The target in this talk was an expansin-like EG45 domain-containing protein from Magnoliopsida, the flowering plants; expansins are best known for loosening plant cell walls. The chain we worked with may be just one domain of it.

Target sequence: MKMQKQRVLTFLLFTASLTFPSLIHSLGAKCAANAPSVQQTQVGNGYPPKFMVEVQNNCPMCPVINIHLKCGGFPQALVNPRLLKVVAPDDCVVNGGLPLSPLQEISFNYSHQKFLMHPSSWSFQCE

The site was a patch of strands edged by loops. The strands offered polar residues such as Q39, Q40, T41 and Q56, two acids, E54 and E105, and greasy spots at V43, M52 and L103. The loops added A33, N34, N58, P60 and M61.

The binder was a small helical protein, and this is where it began.

Starting binder: GPSPAQERRLQRLFRLYRRLKRLIYQYEYNGGTAAQLRRIEYYYRRMARLARRARRNANDEYSRTLVRFLYRFLREARRFIRRARQ

In silico complex, binder last:
């Protein structure tokens, strides 16, 4: 039995008004330690600065779908929506929600002062 | 699956992989200094040492798949370092 990743990776196992399954499975929770990563690297020395953004599925076993990032006020005009689509304030969808294969990476560039980006939700499609 | 010790090694390896990849991109795009190359070589050696240990302990499919991926990256990084030294 596998536990589906919650939307907030660091807010875990809470039982406020919602009851989570009490059982934590070990190997069956494939990729629990392999959350997607976002890495930004400044490329070039011009103005405005240019950044290469890399989003990677860090799981060696399972595809990942529906990767969302917190992206601040990122404007859609800076990037092809096929690569990163702004769907709401501070909410961007990677790859149109389509799968990244195990260990697959997608990348894109933008020219602007840096926007902080980090993963907010995703679903591994194991077995 | 991997033992807890192997799992920790693989997690550390993946952090080194991401760090080294970023340093190589910075070298290629932002200007290649000797100091940057020395830092790349330092992280390459650290990653390679830990990868050998992870390979020795790769007794499950998760480990073997990840180690194979990380070794492919290490080969590319070594080729980059050789070219940068020329």
């Amino acid at each position: 039995m596998k536990m589906q990743k919650q939307r907030v990776l660091t807010f875990l196992l809470f039982t406020a008004s919602l009851t989570f399954p009490s059982l934590i499975h070990s190997l069956g929770a494939k990729c629990a330690a392999n959350a997607p990563s976002v890495q930004q690297t400044q490329v070039g020395n011009g103005y405005p600065p240019k950044f290469m953004v890399e989003v990677q599925n860090n799981c060696p076993m399972c595809p990942v779908i529906n990767i969302h990032l917190k992206c601040g006020g990122f404007p859609q005009a800076l990037v092809n929506p096929r690569l990163l689509k702004v769907v709401a304030p501070d909410d961007c969808v990677v790859n149109g929600g389509l799968p990244l294969s195990p260990l697959q990476e997608i990348s894109f560039n933008y020219s602007h002062q840096k926007f902080l980006m980090h993963p907010s939700s995703w679903s591994f499609q194991c077995e | 699956g991997p033992s807890p010790a192997q799992e920790r090694r693989l997690q550390r390896l993946f952090r080194l992989y991401r760090r080294l990849k970023r340093l190589i991109y910075q070298y290629e795009y932002n200007g290649g200094t000797a100091a940057q190359l020395r830092r790349i070589e330092y992280y390459y050696r650290r990653m390679a040492r830990l990868a050998r240990r992870a390979r020795r302990n790769a007794n499950d499919e998760y480990s073997r798949t990840l180690v194979r991926f990380l070794y492919r990256f290490l080969r590319e990084a070594r080729r980059f370092i050789r070219r940068a030294r020329q």

Two of its helices did the work. On helix 1, F14 rested on the target's N58 and L103, Y17 hydrogen-bonded to Q56, K21 formed salt bridges with E54 and E105, and Y25 and Y29 covered M52. On helix 3, Y62, T65, L66 and F69 ran along N34, P60 and L103. Keep in mind that every structure and every binding change here was computed by a model; nothing was measured in the lab.

The starting design was the current lead, and the opening edit was E7Q, on helix 1. Once the E7Q variant was adopted, the binder was predicted to bind the target as before. E7 had no steady contact with the target, and neither did Q7. Swapping a charged side chain for a neutral one of similar size probably mattered little where nothing was being touched. The lead stayed as it was.

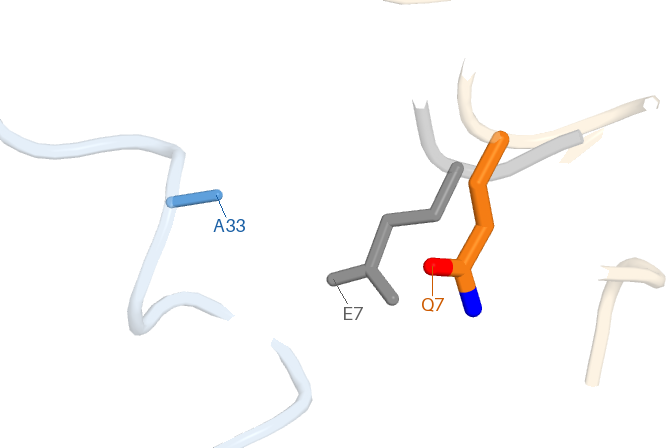
E7Q on helix 1, with the old side chain in gray, the new one in orange and the target's A33 in blue. The close-ups each come from a single predicted structure, whose polar contacts are dashed; the text follows the consensus of the predictions, so the two can differ.

Next came F14Y, also on helix 1. Basically, F14Y pushed predicted binding nowhere. F14 had sat against the target's N58 and L103; Y14 made only light contact with A16 and N58. The binder shifted, and Y25 picked up a hydrogen bond to the target's E105. That gain may have offset the looser fit at 14, but we can't separate the two. The lead was unchanged.

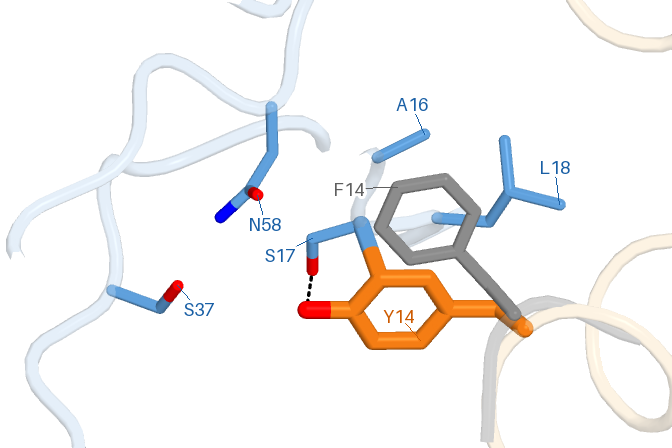
F14Y on helix 1, shown with the target's A16, S17, L18, S37 and N58.

Over on helix 3, the edit was Y62F. In the Y62F variant, the interaction with the target was weakened, according to the model. Y62 had hydrogen-bonded to the target's N34 while lying against N34 and P60. Phenylalanine keeps the ring but lacks the hydroxyl, so it can't make that hydrogen bond, and this is the likely reason. The model didn't settle on a reliable arrangement for F62. We kept Y62.

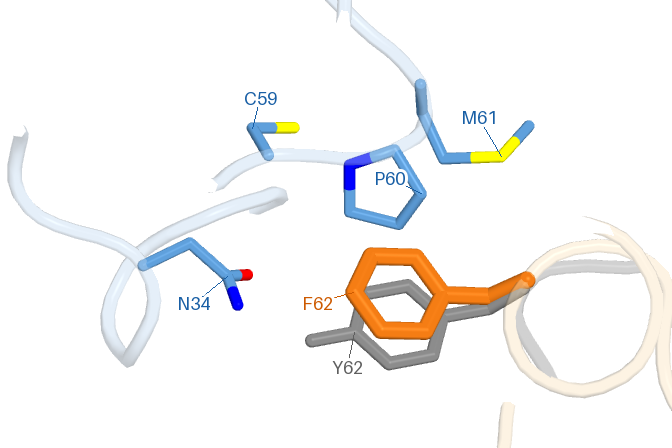
Y62F on helix 3, near the target's N34, C59, P60 and M61.

Then K21Q, in the middle of helix 1. Here's the takeaway for K21Q: predicted binding deteriorated badly. K21 had bridged two target acids, E54 and E105. Glutamine is polar but carries no charge, so the salt bridges were no longer possible, which probably explains the loss. The model offered no trustworthy placement for Q21. The lysine stayed.

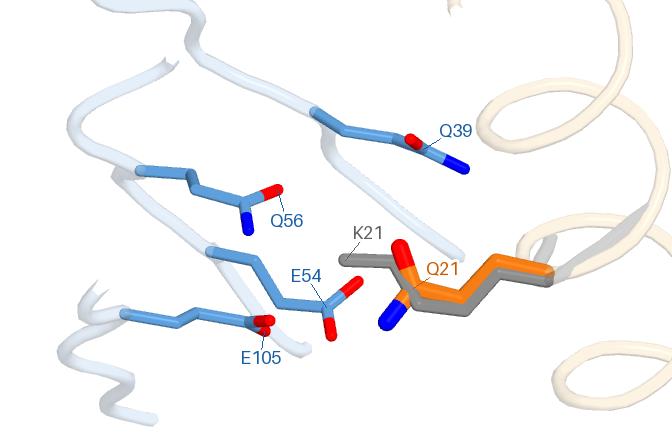
K21Q on helix 1, facing the target's Q39, E54, Q56 and E105.

Back on helix 3, the edit was T65D. As long as T65D was included, the binder was expected to underperform the current lead by a wide margin. T65 had rested on the target's P60. Aspartate puts a negative charge next to a mostly nonpolar proline, likely a poor match. No dependable pose came out for D65, so its actual contacts are unknown. The lead kept T65.

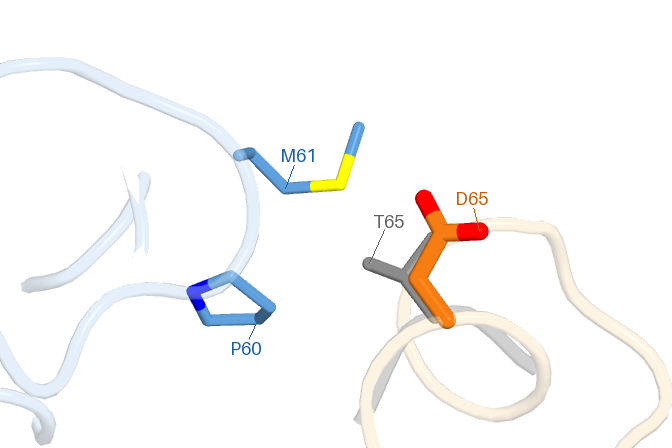
T65D on helix 3, beside the target's P60 and M61.

Let's talk about F14L, a second edit at position 14. It was predicted to help binding to the target, and it became the current lead. The contacts don't explain why. F14 had leaned on N58 and L103, while L14 only grazed N34 and N58. The binder shifted, and N30 lost its hydrogen bond to the backbone of the target's G44. Perhaps the smaller nonpolar side chain allowed a better overall fit, but that is a guess. From here on, variants carried L14.

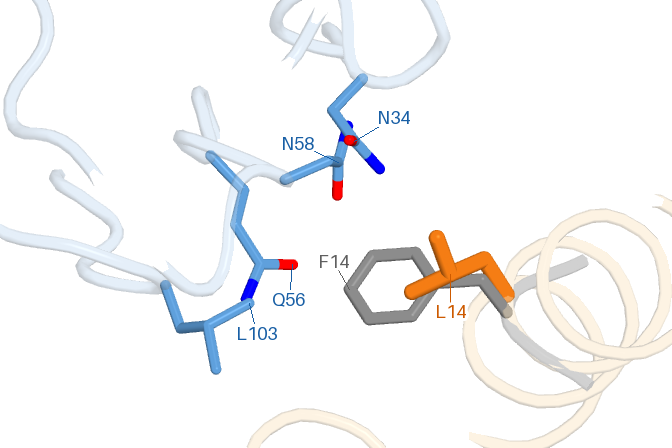
F14L on helix 1, with the target's N34, Q56, N58 and L103.

With L14 in place, the next edit was Q11N, one turn earlier on helix 1. Once the Q11N variant was adopted, the binder was predicted to bind the target far more loosely. The side chain of Q11 had hydrogen-bonded to the backbone of the target's A33 and rested against that residue. Asparagine has the same amide group on a shorter side chain, so it may not have reached. The model couldn't place N11 with confidence. Q11 was retained.

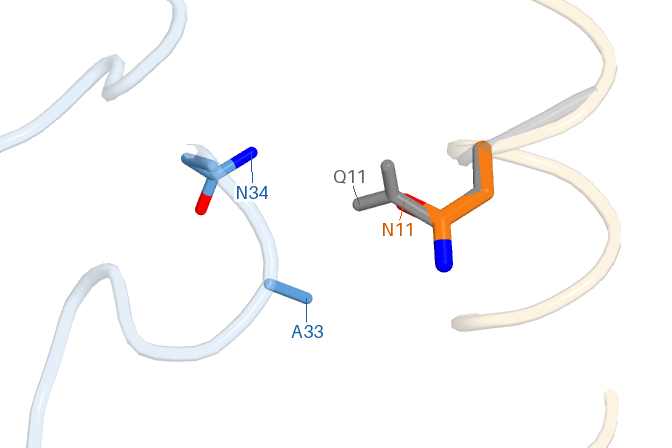
Q11N on helix 1, near the target's A33 and N34.

On helix 3, we looked at L66T. Basically, L66T pushed predicted binding nowhere. L66 had been snug against the target's P60 and L103; T66, smaller and more polar, touched both only lightly. The binder moved, and Y17 lost its hydrogen bond to Q56. On contacts alone you might have expected a penalty, and nothing in them accounts for the even result. L66 remained in the lead.

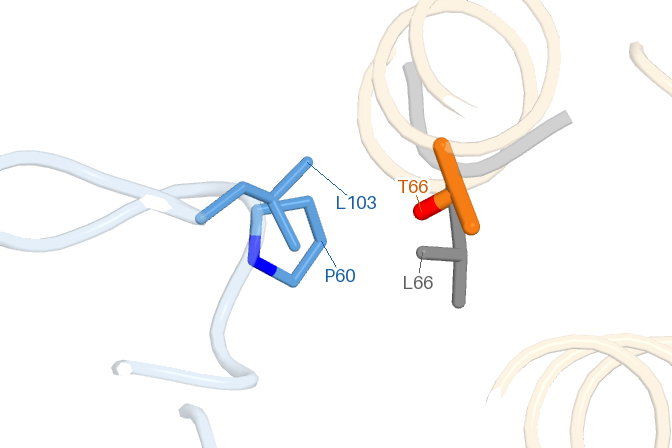
L66T on helix 3, next to the target's P60 and L103.

A few residues further along helix 3 was F69M. In the F69M variant, the interaction with the target was severely weakened, by the model's estimate. F69 had lain against the target's L103. Methionine is nonpolar too, but it is flexible and has no ring, so the flat aromatic surface was probably what went missing. M69 had no pose we could rely on. The phenylalanine stayed.

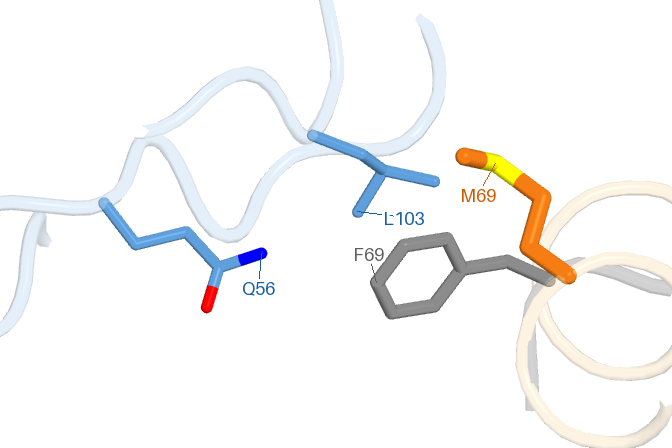
F69M on helix 3, with the target's Q56 and L103.

Position 21 came up again, this time as K21N. Here's the takeaway for K21N: predicted binding deteriorated sharply. The lead's K21 was still paired with the target's E54 and E105. Asparagine is neutral and shorter, so it could replace neither the charge nor the reach, the same likely problem as with glutamine. Its position in the interface was left unresolved. K21 was kept.

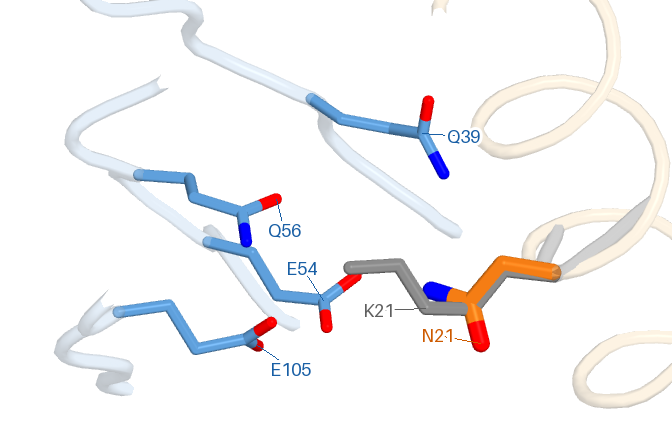
K21N on helix 1, facing the target's Q39, E54, Q56 and E105.

Now Q26W, toward the end of helix 1. As long as Q26W was included, the binder was expected to fall far short of the current lead. Yet Q26 had only brushed the target's T41, and W26 brushed T41 and Q42. Those contacts don't explain so large a drop. Tryptophan's bulk may simply have been awkward there. Q26 stayed in the lead.

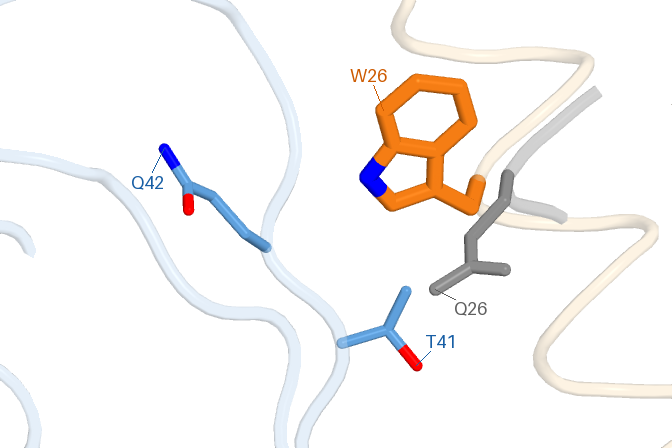
Q26W on helix 1, by the target's T41 and Q42.

Let's talk about F69L, a second edit at 69. It was predicted to hurt binding to the target, and by a lot. F69 had been covering L103. Leucine is nonpolar, but like methionine it has no ring, which fits the idea that aromatic surface matters here. L69 couldn't be positioned reliably. F69 remained.

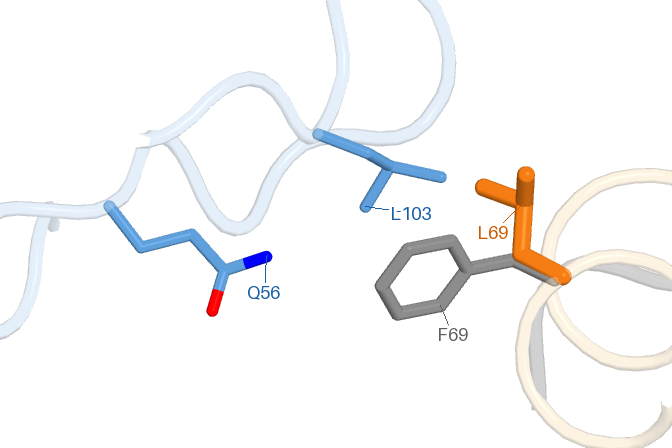
F69L on helix 3, with the target's Q56 and L103.

Position 14 returned with L14I. Once the L14I variant was adopted, the binder was predicted to bind the target much more loosely. L14 had touched N34 and N58 only lightly. Isoleucine has the same size and greasiness as leucine, so the difference presumably lies in shape, since it branches closer to the backbone. The model gave no firm pose for I14. L14 was kept.

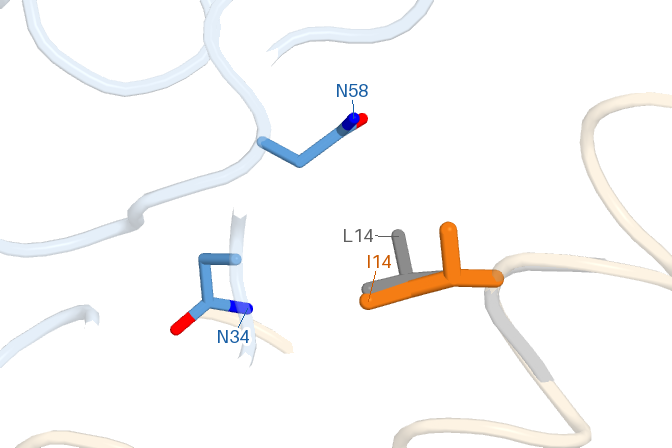
L14I on helix 1, close to the target's N34 and N58.

E7Q then came back, this time alongside L14. Basically, E7Q pushed predicted binding upward, and it joined the lead. E7 had lightly touched the target's A33; Q7 touched A33 and N34, and the binder shifted. A neutral amide may suit this polar, uncharged corner better than an acid. Still, the same edit had made no difference in the starting design, so its value seems to depend on context. The lead now carried F14L/E7Q.

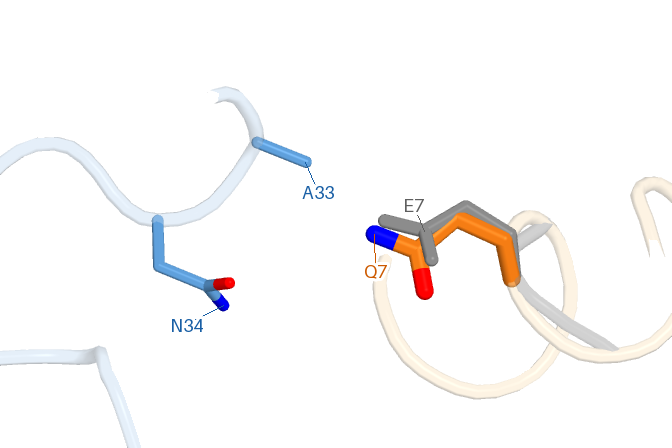
E7Q on helix 1 in the F14L background, beside the target's A33 and N34.

The same position was then edited as Q7D. In the Q7D variant, the interaction with the target was greatly weakened, the model predicted. Q7 had made light contact with A33 and N34; D7 had no steady contact, and Q11 lost its place against A33 as the binder moved. Aspartate is both shorter and negatively charged, and either could be to blame. Q7 stayed.

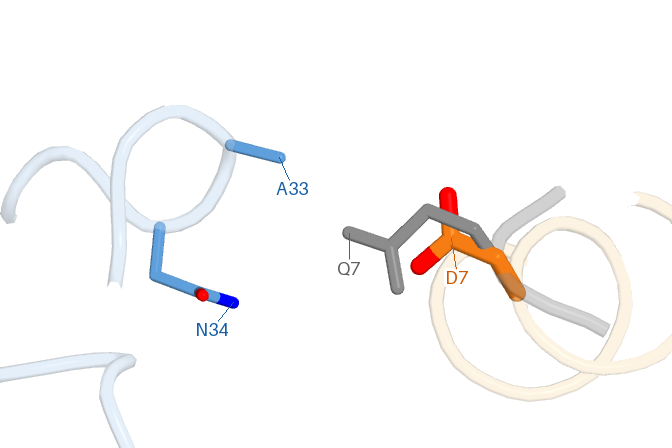
Q7D on helix 1, near the target's A33 and N34.

Further down helix 1 was R22L. Here's the takeaway for R22L: predicted binding deteriorated heavily. Oddly, R22 and L22 both rested on the target's Q39 and T41, so the listed neighbors don't explain the drop. Leucine can't hydrogen-bond through its side chain, though, and that may count on such a polar stretch. The arginine was retained.

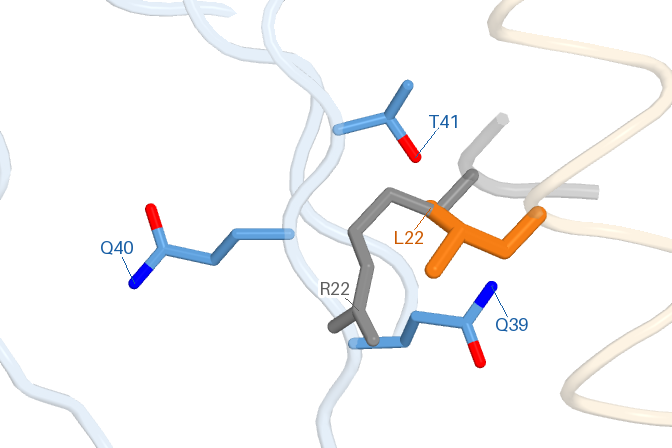
R22L on helix 1, along the target's Q39, Q40 and T41.

Then Y25I, one turn on from K21. As long as Y25I was included, the binder was expected to outbind the current lead by a wide margin, so it was carried forward. Y25 had rested on the target's M52 and E54 and hydrogen-bonded to E54. I25 gave up that hydrogen bond and sat against T41 and M52 instead. A compact, nonpolar side chain probably suits M52 better, though the binder also shifted.

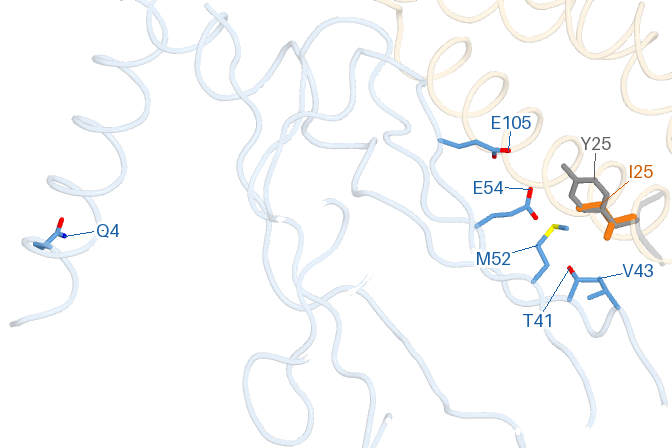
Y25I on helix 1, with the target's Q4, T41, V43, M52, E54 and E105.

So the overall best was the starting design with F14L/E7Q/Y25I, predicted to bind far more tightly than where we began.

Final binder: GPSPAQQRRLQRLLRLYRRLKRLIIQYEYNGGTAAQLRRIEYYYRRMARLARRARRNANDEYSRTLVRFLYRFLREARRFIRRARQ

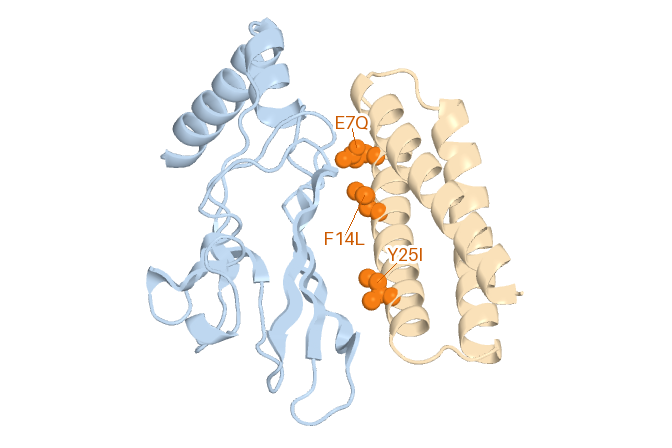
The whole final complex, with the target in pale blue, the binder in pale orange and the changed side chains as orange spheres.

What does this target want from a binder? The predictions favor a positive charge at 21, where lysine meets E54 and E105; neither neutral replacement held up. They favor an aromatic ring at 69 against L103, and a tyrosine at 62, whose hydroxyl can reach N34. At 11 they favor glutamine over the shorter asparagine beside A33, and at 22 arginine over leucine along Q39 and T41.

At 25, a compact nonpolar residue over M52 and T41 looked much better than tyrosine, though isoleucine was the only replacement tried. At 14, leucine was favored, tyrosine matched phenylalanine, and isoleucine did badly, so greasiness alone isn't the rule. At 7, neutral glutamine looked good once L14 was present, and aspartate did not. Position 66 seemed forgiving, at least of threonine.

As for what to avoid, the predictions advise against an acid at 65 beside P60, a bulky tryptophan at 26 near T41, and anything that leaves E54 and E105 without a positive partner.